Designing a minibinder for integration host factor subunit alpha

The target is integration host factor subunit alpha from Devosia soli, possibly just one domain of it: MLAAAVAKSTGRDMKDVEHVVRRAIEIVAEALKSAENVKLAKFGTFSVVSRAERPGRNPRTLVEHKIPARKVVQFVPGKPLEDKLVLSVFNPKNPTISA

The starting design is a 94-residue minibinder: SEVFSKEVPPDASQAEIFLKMLKALAEQFESLAKDPKVPEKDKKKLKKRVKELAEVADEGADLIKKAKKDPELKKKLNEVVSEFFDFMEGLGNS

Modelled complex:
């Protein structure tokens, strides 16, 4: 088990990755339900730029992997989030400083 | 596309974006939990979710470090993170 544990650390890590991501989905969904009495404006819109993978000549790519991701996930905050934007990745009021 | 896409490099890993989204969501839920119009029962639930999300983000950060030196783990991480992006995209399209 110890030597297998070292080789299997990747295998356990793969299971941990699945758990972490799917738990994150569940936590967010539960948080949204818990805030149902709050006037939640939309959090915003996530845009995932879908790109066509170079055609691998696989008809299955049309079915299972038509979305090879290379681009960015954009987040456009809703109106209430815009007023409290904490992401300092964009500052329209100080264009000289943002350079 | 110029509003936020400039601030996120095109080659940033999907897992790094995933962590940034978790942190941003935790901050938004924390802000909601401080809203005086939110009933105390809902504030408690939101605060619990924020703590859980922070724990998940910490676990994810550790796995991302491991993925930097393990290409198979990195590939798996990117595959599963796309499920989270699909979930979030569904929220924004409604």
């Amino acid at each position: 088990m110890l030597a297998a544990a070292v080789a299997k650390s990747t295998g356990r890590d793969m299971k941990d990755v699945e758990h972490v991501v799917r738990r994150a989905i569940e936590i967010v969904a539960e948080a949204l339900k818990s805030a149902e009495n709050v006037k939640l404006a939309k959090f915003g819109t996530f845009s995932v730029v879908s790109r066509a993978e170079r055609p691998g000549r696989n008809p299955r790519t049309l079915v299972e992997h038509k979305i090879p991701a290379r681009k960015v996930v954009q987040f456009v905050p809703g109106k209430p989030l815009e007023d409290k934007l904490v992401l300092s990745v964009f500052n329209p009021k100080n264009p000289t400083i943002s350079a | 596309s110029e509003v936020f896409s400039k601030e996120v490099p095109p080659d940033a890993s999907q897992a790094e974006i995933f962590l940034k989204m978790l942190k941003a969501l935790a901050e938004q839920f924390e802000s909601l939990a401080k809203d005086p119009k939110v009933p105390e029962k809902d504030k408690k639930k939101l605060k619990k979710r924020v703590k859980e999300l922070a724990e998940v983000a910490d676990e994810g950060a550790d796995l991302i470090k491991k993925a930097k030196k393990d290409p198979e783990l990195k590939k798996k991480l990117n595959e599963v993170v796309s499920e989270f992006f699909d979930f979030m995209e569904g929220l924004g399209n409604s």

The site has a helical part, including target Val17, Val20, Ala24 and Ile27, and a sheet, including target Phe46, Val73 and Phe75, with target Phe43 in a nearby loop. The binder meets it with a strand and three helices. Nothing here was measured: both structures and effects on binding are computed predictions.

Each candidate is made from the best design so far and compared with it. Mutations are always in the binder.

Q: Is changing aspartate 42 to glutamine and aspartate 70 to serine neutral for binding?

A: Yes, it is predicted to be neutral, and the starting design stays. In the binder's second helix, Asp42 hydrogen bonds to target Asn37, whereas Gln42 rests against target Val38. Ser70, in a binder loop, gives up the hydrogen bond Asp70 makes to target Thr10. Neither bond appears essential.

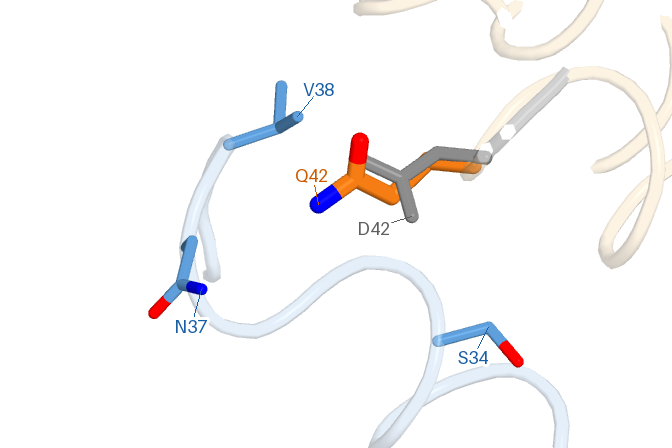
Aspartate 42 to glutamine near target Ser34, Asn37 and Val38, with the old binder laid onto the new pose, the old side chain gray, the new one orange and target residues blue. Throughout, dashed lines are the polar contacts of just the one model drawn; the discussion ignores those that don't recur across predictions.

Q: Would glutamate 7 to aspartate, with valine 81 to lysine, be a step backward?

A: Yes, predicted binding worsens, and the pair is dropped. Glu7, in the binder's strand, has no stable target contact, and Val81, in its third helix, only grazes target Val21. The candidate cannot be placed with confidence, so the cause is uncertain. A charge near a hydrophobic surface could be costly, as could aspartate's poor fit to strands.

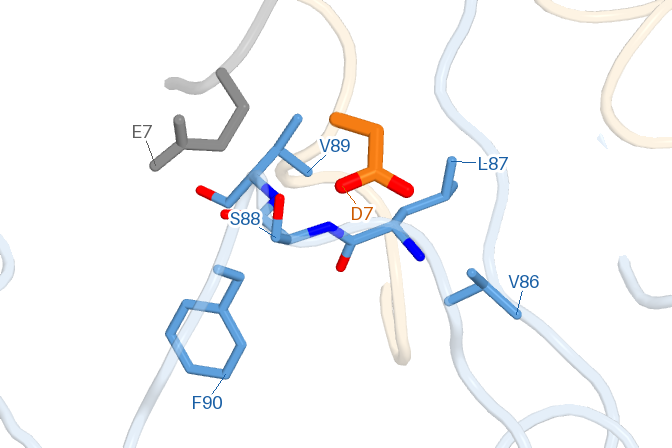
Glutamate 7 to aspartate, laid onto the earlier design's pose, with target Val86 through Phe90.

Q: Does glutamate 89 to aspartate leave the target bound more firmly?

A: No, just as firmly in the prediction, so it is not adopted. Glu89, in the binder's third helix, leans on target Val48, while the shorter Asp89 makes no lasting contact. That touch seems to contribute little.

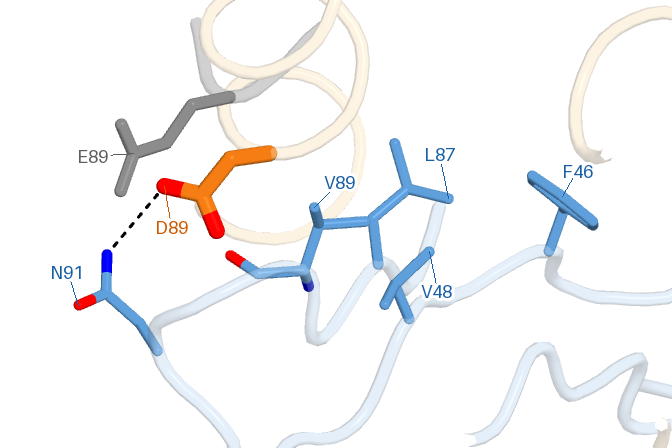
Glutamate 89 to aspartate, with target Phe46, Val48, Leu87, Val89 and Asn91.

Q: What is the best estimate for lysine 45 to glutamine: stronger, weaker or preserved binding?

A: Preserved, by this computed estimate, and Lys45 stays. Either side chain in the binder's second helix just brushes target Ser34, so the charge seems unimportant. Elsewhere, binder Val8 gains a backbone hydrogen bond with target Lys71 and binder Pro39 meets target Val38, without evident benefit.

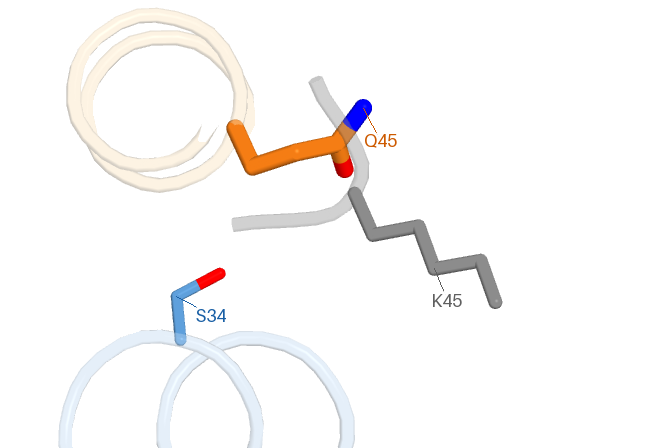
Lysine 45 to glutamine beside target Ser34.

Q: Is isoleucine 17 to valine a neutral change?

A: Yes, neutral as modelled, and it is left out. In the binder's first helix, Ile17 skims target Val73, whereas Val17 lies against target Lys71. Both are branched and hydrophobic, and either appears adequate.

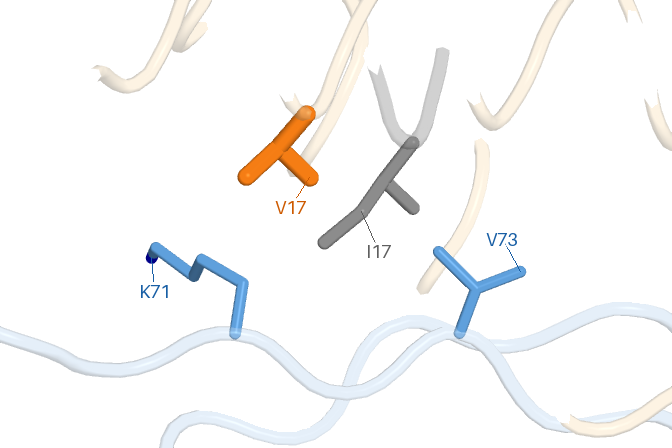
Isoleucine 17 to valine, with target Lys71 and Val73.

Q: Would valine 56 to phenylalanine, with aspartate 70 to glycine, set the binder back?

A: Yes, predicted binding worsens greatly, and both are discarded. Val56, in the binder's second helix, nestles against target Val20, Arg23 and Ala24, and binder Asp70 bonds to target Thr10. No reliable pose emerges for the candidate. Losing that bond was tolerated with serine, which points toward crowding by the phenyl ring, although glycine could also loosen the loop.

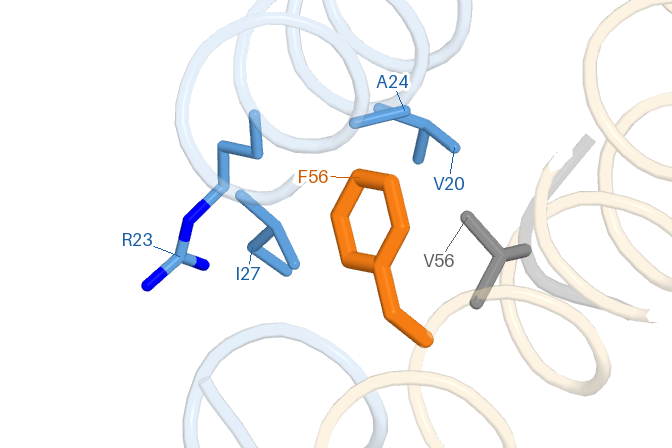
Valine 56 to phenylalanine, with target Val20, Arg23, Ala24 and Ile27.

Q: Is the target held more firmly after valine 8 to isoleucine?

A: No, the expected hold is about the same, and the starting design remains. Val8, in the binder's strand, has no persistent contact, while the longer Ile8 reaches target Val73. Binder Leu32 meanwhile leaves target Phe43, perhaps offsetting the gain.

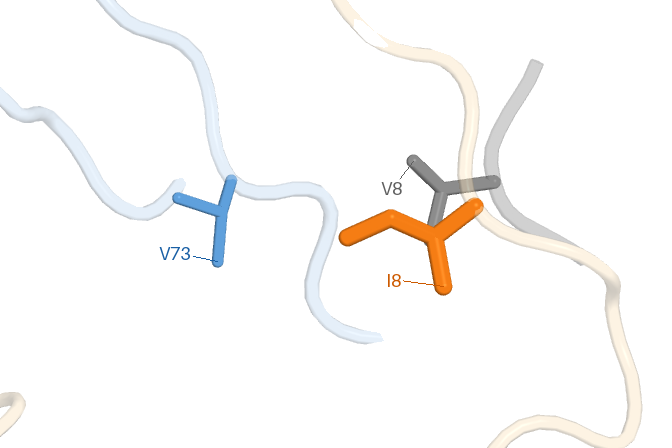
Valine 8 to isoleucine beside target Val73, with the old binder laid onto the new pose.

Q: Do glutamine 28 to phenylalanine and lysine 76 to histidine strengthen, weaken or preserve binding?

A: They strengthen it, by this prediction, and both are carried forward. In the binder's first helix, Gln28 touches target Phe43, while Phe28 also reaches target Phe75 and Pro77, a nonpolar patch well suited to an aromatic ring. In the third helix, His76 keeps Lys76's contacts with target Met14 and Glu18, adds target Val17, and replaces the salt bridge to Glu18 with a hydrogen bond.

Binder Val8 and Pro10 also gain backbone hydrogen bonds to target Lys71, though binder Phe29 and Leu32 lose some packing. The credit cannot be divided between the mutations.

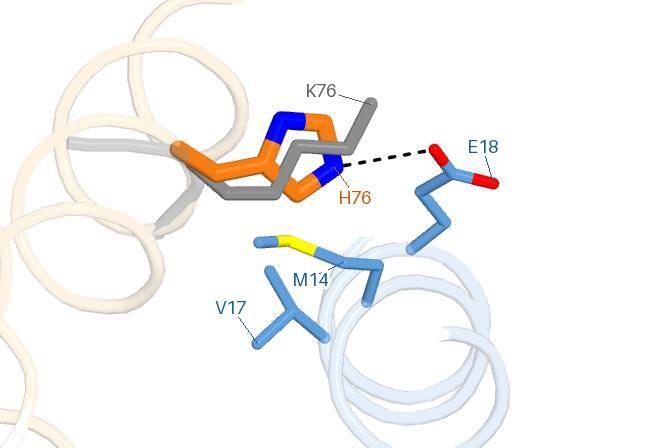
Lysine 76 to histidine, with target Met14, Val17 and Glu18 and the old binder laid onto the new pose.

Q: Is lysine 66 to asparagine, with serine 82 to threonine, neutral for binding?

A: No, it is predicted to be detrimental, and neither is kept. Lys66, in the binder's second helix, forms a salt bridge with target Asp13 that the short, uncharged Asn66 cannot replace. Binder position 82 makes no regular contact either way. The pose shifts, and binder Pro39 and Asp42 leave target Asn37 and Ser34. The lost charge pair is a plausible cause.

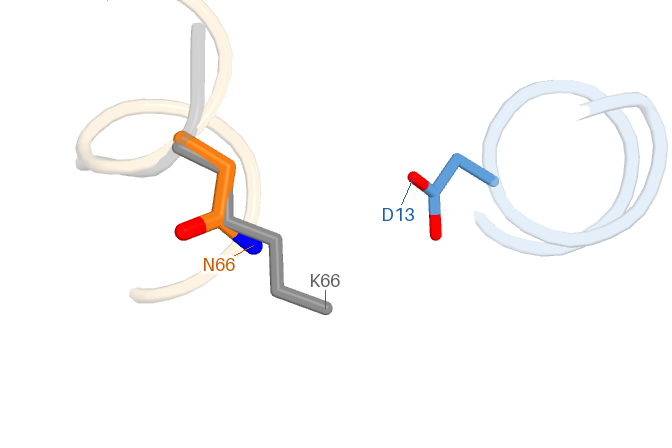
Lysine 66 to asparagine near target Asp13.

Q: Would glutamate 2 to aspartate, with leucine 46 to valine, be a step backward?

A: Yes, modelled binding worsens, so the pair is set aside. Binder Glu2 grazes target Phe75 and Pro77, and Asp2 loses even that. In the binder's second helix, Leu46 sits against target Ala31 and Ser34, which Val46 scarcely reaches. Despite gains along the first helix, binder Val3 and Phe4 also lose packing around the target's sheet. Both side chains may simply be too short.

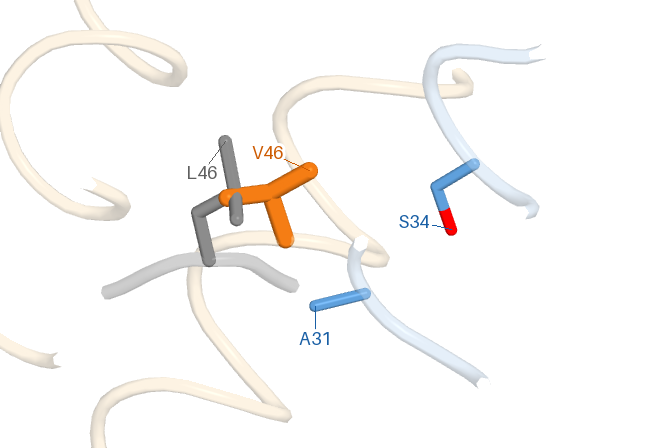
Leucine 46 to valine, with target Ala31 and Ser34.

Q: Does alanine 24 to isoleucine give a firmer hold on the target?

A: Yes, a firmer one is predicted, and Ile24 joins the best design so far. In the binder's first helix, Ala24 hardly reaches target Phe46 and Phe75. Ile24 fits against both and against target Val73, apparently filling a hydrophobic gap. Binder Ser5 also meets target Gln74, and the gain comes even though binder Arg49 loses its salt bridge with target Glu30.

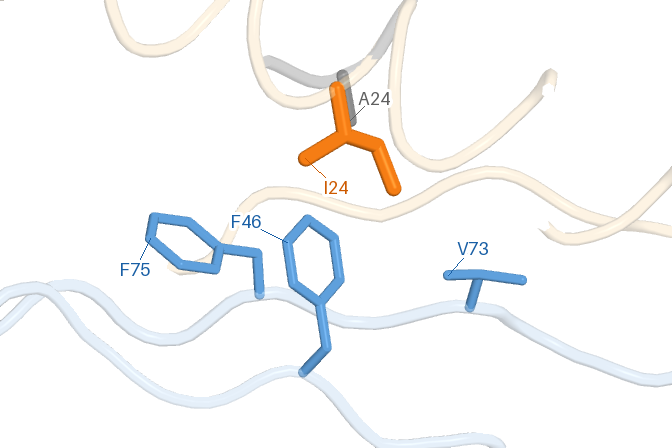
Alanine 24 to isoleucine, with target Phe46, Val73 and Phe75.

Q: What is the estimate for proline 10 to alanine with phenylalanine 87 to isoleucine: stronger, weaker or preserved binding?

A: Stronger, by this computed estimate, and both are retained. Ala10, in a binder loop, keeps proline's contact with target Ala69 and its backbone hydrogen bond to target Lys71. In the third helix, Ile87 still meets target Ile25 but loses Phe87's contact with target Val28.

These contacts do not explain the gain, but resettling elsewhere might. Binder Phe29 and Leu32 reach target Leu32 and Ala35, respectively, and binder Arg49 recovers its salt bridge, although other contacts disappear, including binder Glu83's bridge to target Arg22.

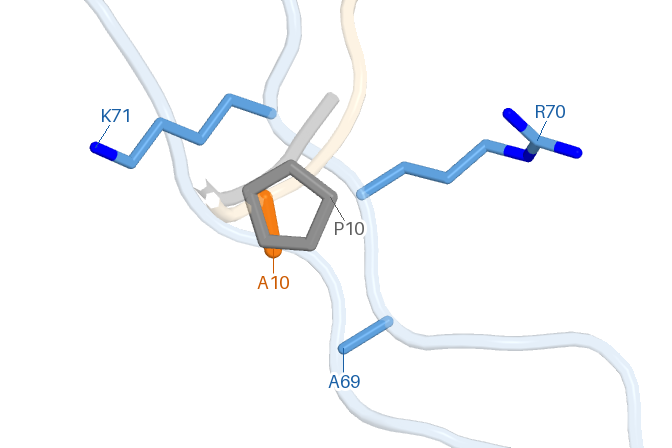
Proline 10 to alanine, with target Ala69, Arg70 and Lys71.

Q: Is leucine 25 to isoleucine, with glutamate 72 to alanine, a neutral change?

A: No, the prediction is detrimental, and both are dropped. In the binder's first helix, Ile25 keeps leucine's contacts with target Phe43 and Phe46 and adds target Val28. Binder position 72 only brushes target Met14, before and after. Some neighbors gain contacts, but binder Leu32 leaves target Ala35, binder Met88 leaves target Phe46, and binder Arg49 loses its bridge. Isoleucine's branching near the backbone may disturb the surrounding fit.

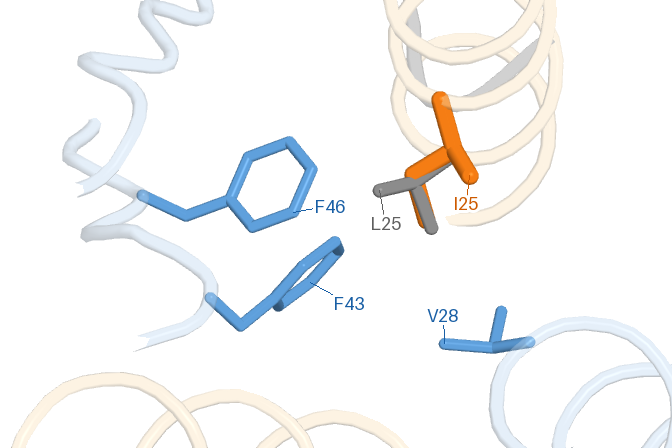
Leucine 25 to isoleucine, with target Val28, Phe43 and Phe46.

Q: Would phenylalanine 4 to leucine and phenylalanine 28 to histidine set the binder back?

A: Yes, predicted binding falls sharply, and both phenylalanines stay. In the binder's strand, Leu4 keeps its packing and backbone hydrogen bond with target Phe75 but loses target Pro77. Binder His28 keeps target Phe75 and Pro77 but loses target Phe43. Binder Val8 and Phe29 lose packing too. This patch probably prefers large nonpolar rings, though neither mutation is tested alone.

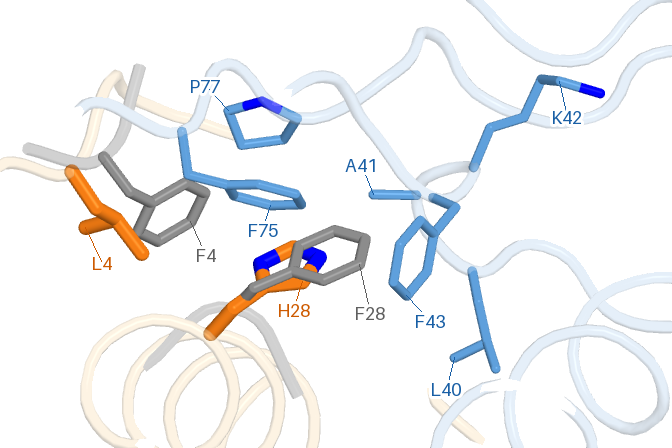
Phenylalanine 28 to histidine and phenylalanine 4 to leucine, with target Leu40 through Phe43, Phe75 and Pro77.

Q: Does alanine 26 to isoleucine leave the target bound more firmly?

A: No, less firmly as modelled, so Ala26 remains. Neither side chain at this spot in the binder's first helix engages the target, so the effect is presumably indirect. Binder Phe29 leaves target Leu32, and binder Leu32 leaves target Ala35 and Val38, while binder Val38, Asp42 and Val56 gain contacts. The added bulk may alter how the binder's helices sit together.

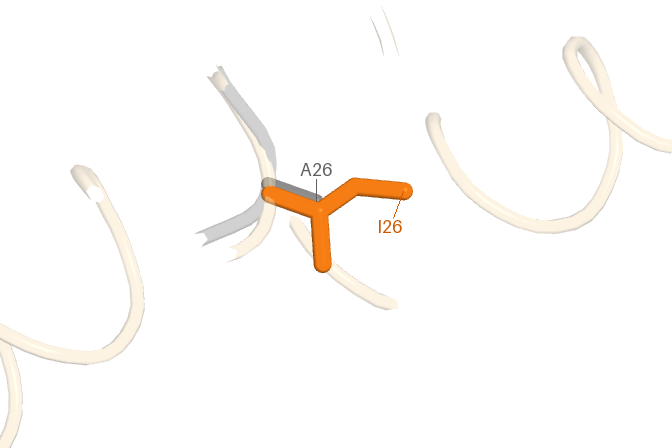
Alanine 26 to isoleucine, with no target residue close enough to be drawn.

Q: Do isoleucine 24 to methionine and leucine 73 to arginine strengthen, weaken or preserve binding?

A: They weaken it greatly, by this prediction, and are discarded. Binder Met24 keeps target Phe46, Val73 and Phe75 and adds target Gln74. In the binder's third helix, Arg73 keeps leucine's contacts with target Asp13 and Met14 and adds a salt bridge to Asp13. These contacts do not explain the decline. Elsewhere, binder Ser5 and Leu32 lose their packing, so the longer, more flexible side chains may fit less well overall.

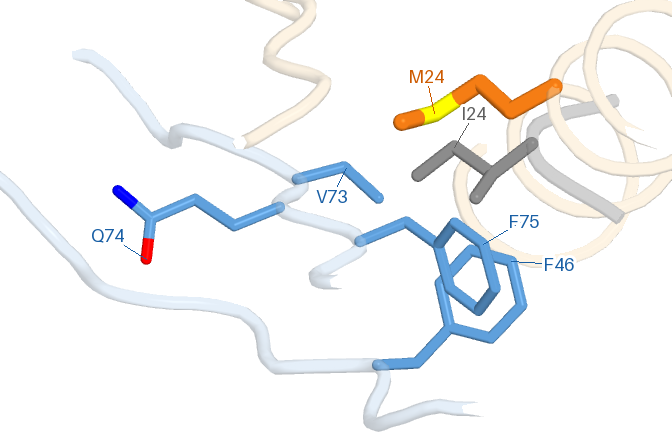
Isoleucine 24 to methionine, with target Phe46, Val73, Gln74 and Phe75.

Q: Is methionine 88 to isoleucine neutral for binding?

A: Yes, it is expected to be neutral, and Met88 stays. In the binder's third helix, Ile88 loses methionine's contact with target Val28 but still meets target Phe43 and Phe46. Covering those rings with a hydrophobic side chain seems sufficient.

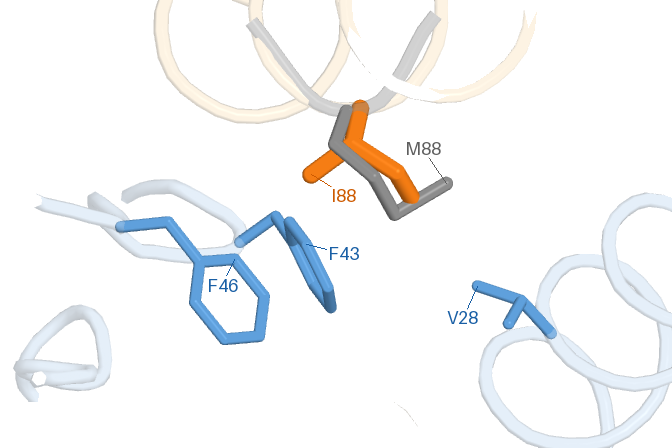
Methionine 88 to isoleucine, with target Val28, Phe43 and Phe46.

Q: Would valine 8 to lysine, with leucine 22 to phenylalanine, be a step backward?

A: Yes, a large one in the prediction, and neither is kept. Binder Val8 lies against target Lys71 and Val73, bonding to the backbone of Lys71, and binder Leu22 meets target Ala24. The candidate's pose is too uncertain to interpret. The new lysine might be repelled by target Lys71, or the ring might crowd the target's helix.

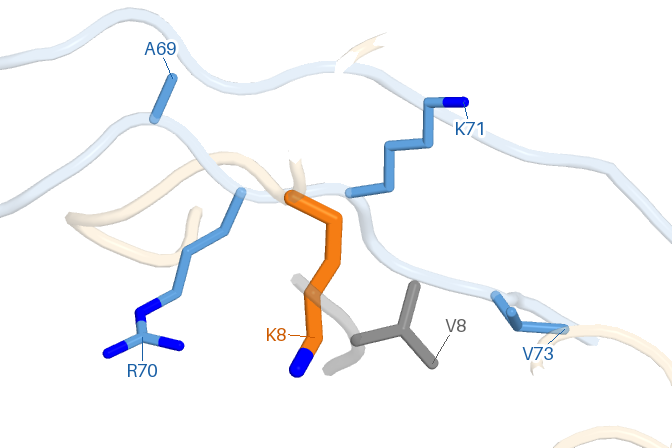
Valine 8 to lysine, laid onto the earlier design's pose, with target Ala69, Arg70, Lys71 and Val73.

The best design overall carries proline 10 to alanine, alanine 24 to isoleucine, glutamine 28 to phenylalanine, lysine 76 to histidine and phenylalanine 87 to isoleucine. It is predicted to bind far better than the start, with a confidently modelled interface.

Its sequence is: SEVFSKEVPADASQAEIFLKMLKILAEFFESLAKDPKVPEKDKKKLKKRVKELAEVADEGADLIKKAKKDPELKKHLNEVVSEFFDIMEGLGNS

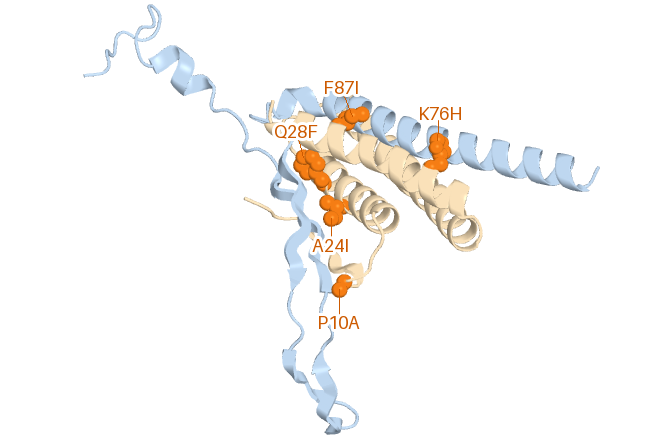
The whole final complex, with the target pale blue, the binder pale orange and side chains that differ from the start as orange spheres.

The predictions favor close hydrophobic coverage of target Phe43, Phe46, Val73, Phe75 and Pro77. On the binder, that means isoleucine at 24, the only gain traced to a single mutation, supported by phenylalanines at 4 and 28, leucine at 25, and methionine or isoleucine at 88. The binder's strand pairs with the backbone of target Lys71, Val73 and Phe75, and a branched nonpolar residue suits binder position 8.

Along the target's helices, the favored design keeps binder Leu46, a compact Val56 and Ile87, with binder Lys66 facing target Asp13 and binder His76 facing target Glu18. Binder positions 17, 42, 45 and 89 appear tolerant of the modest swaps tried.

The predictions discourage bulk at binder position 26. Less certainly, because the mutations came in pairs, they discourage large rings at binder positions 22 and 56, positive charges at 8, 73 and 81, methionine at 24, isoleucine at 25, and smaller side chains at 4, 28, 46 and 66. Extra contacts alone do not improve predicted binding, and a side chain is most promising where it fills an existing hydrophobic gap.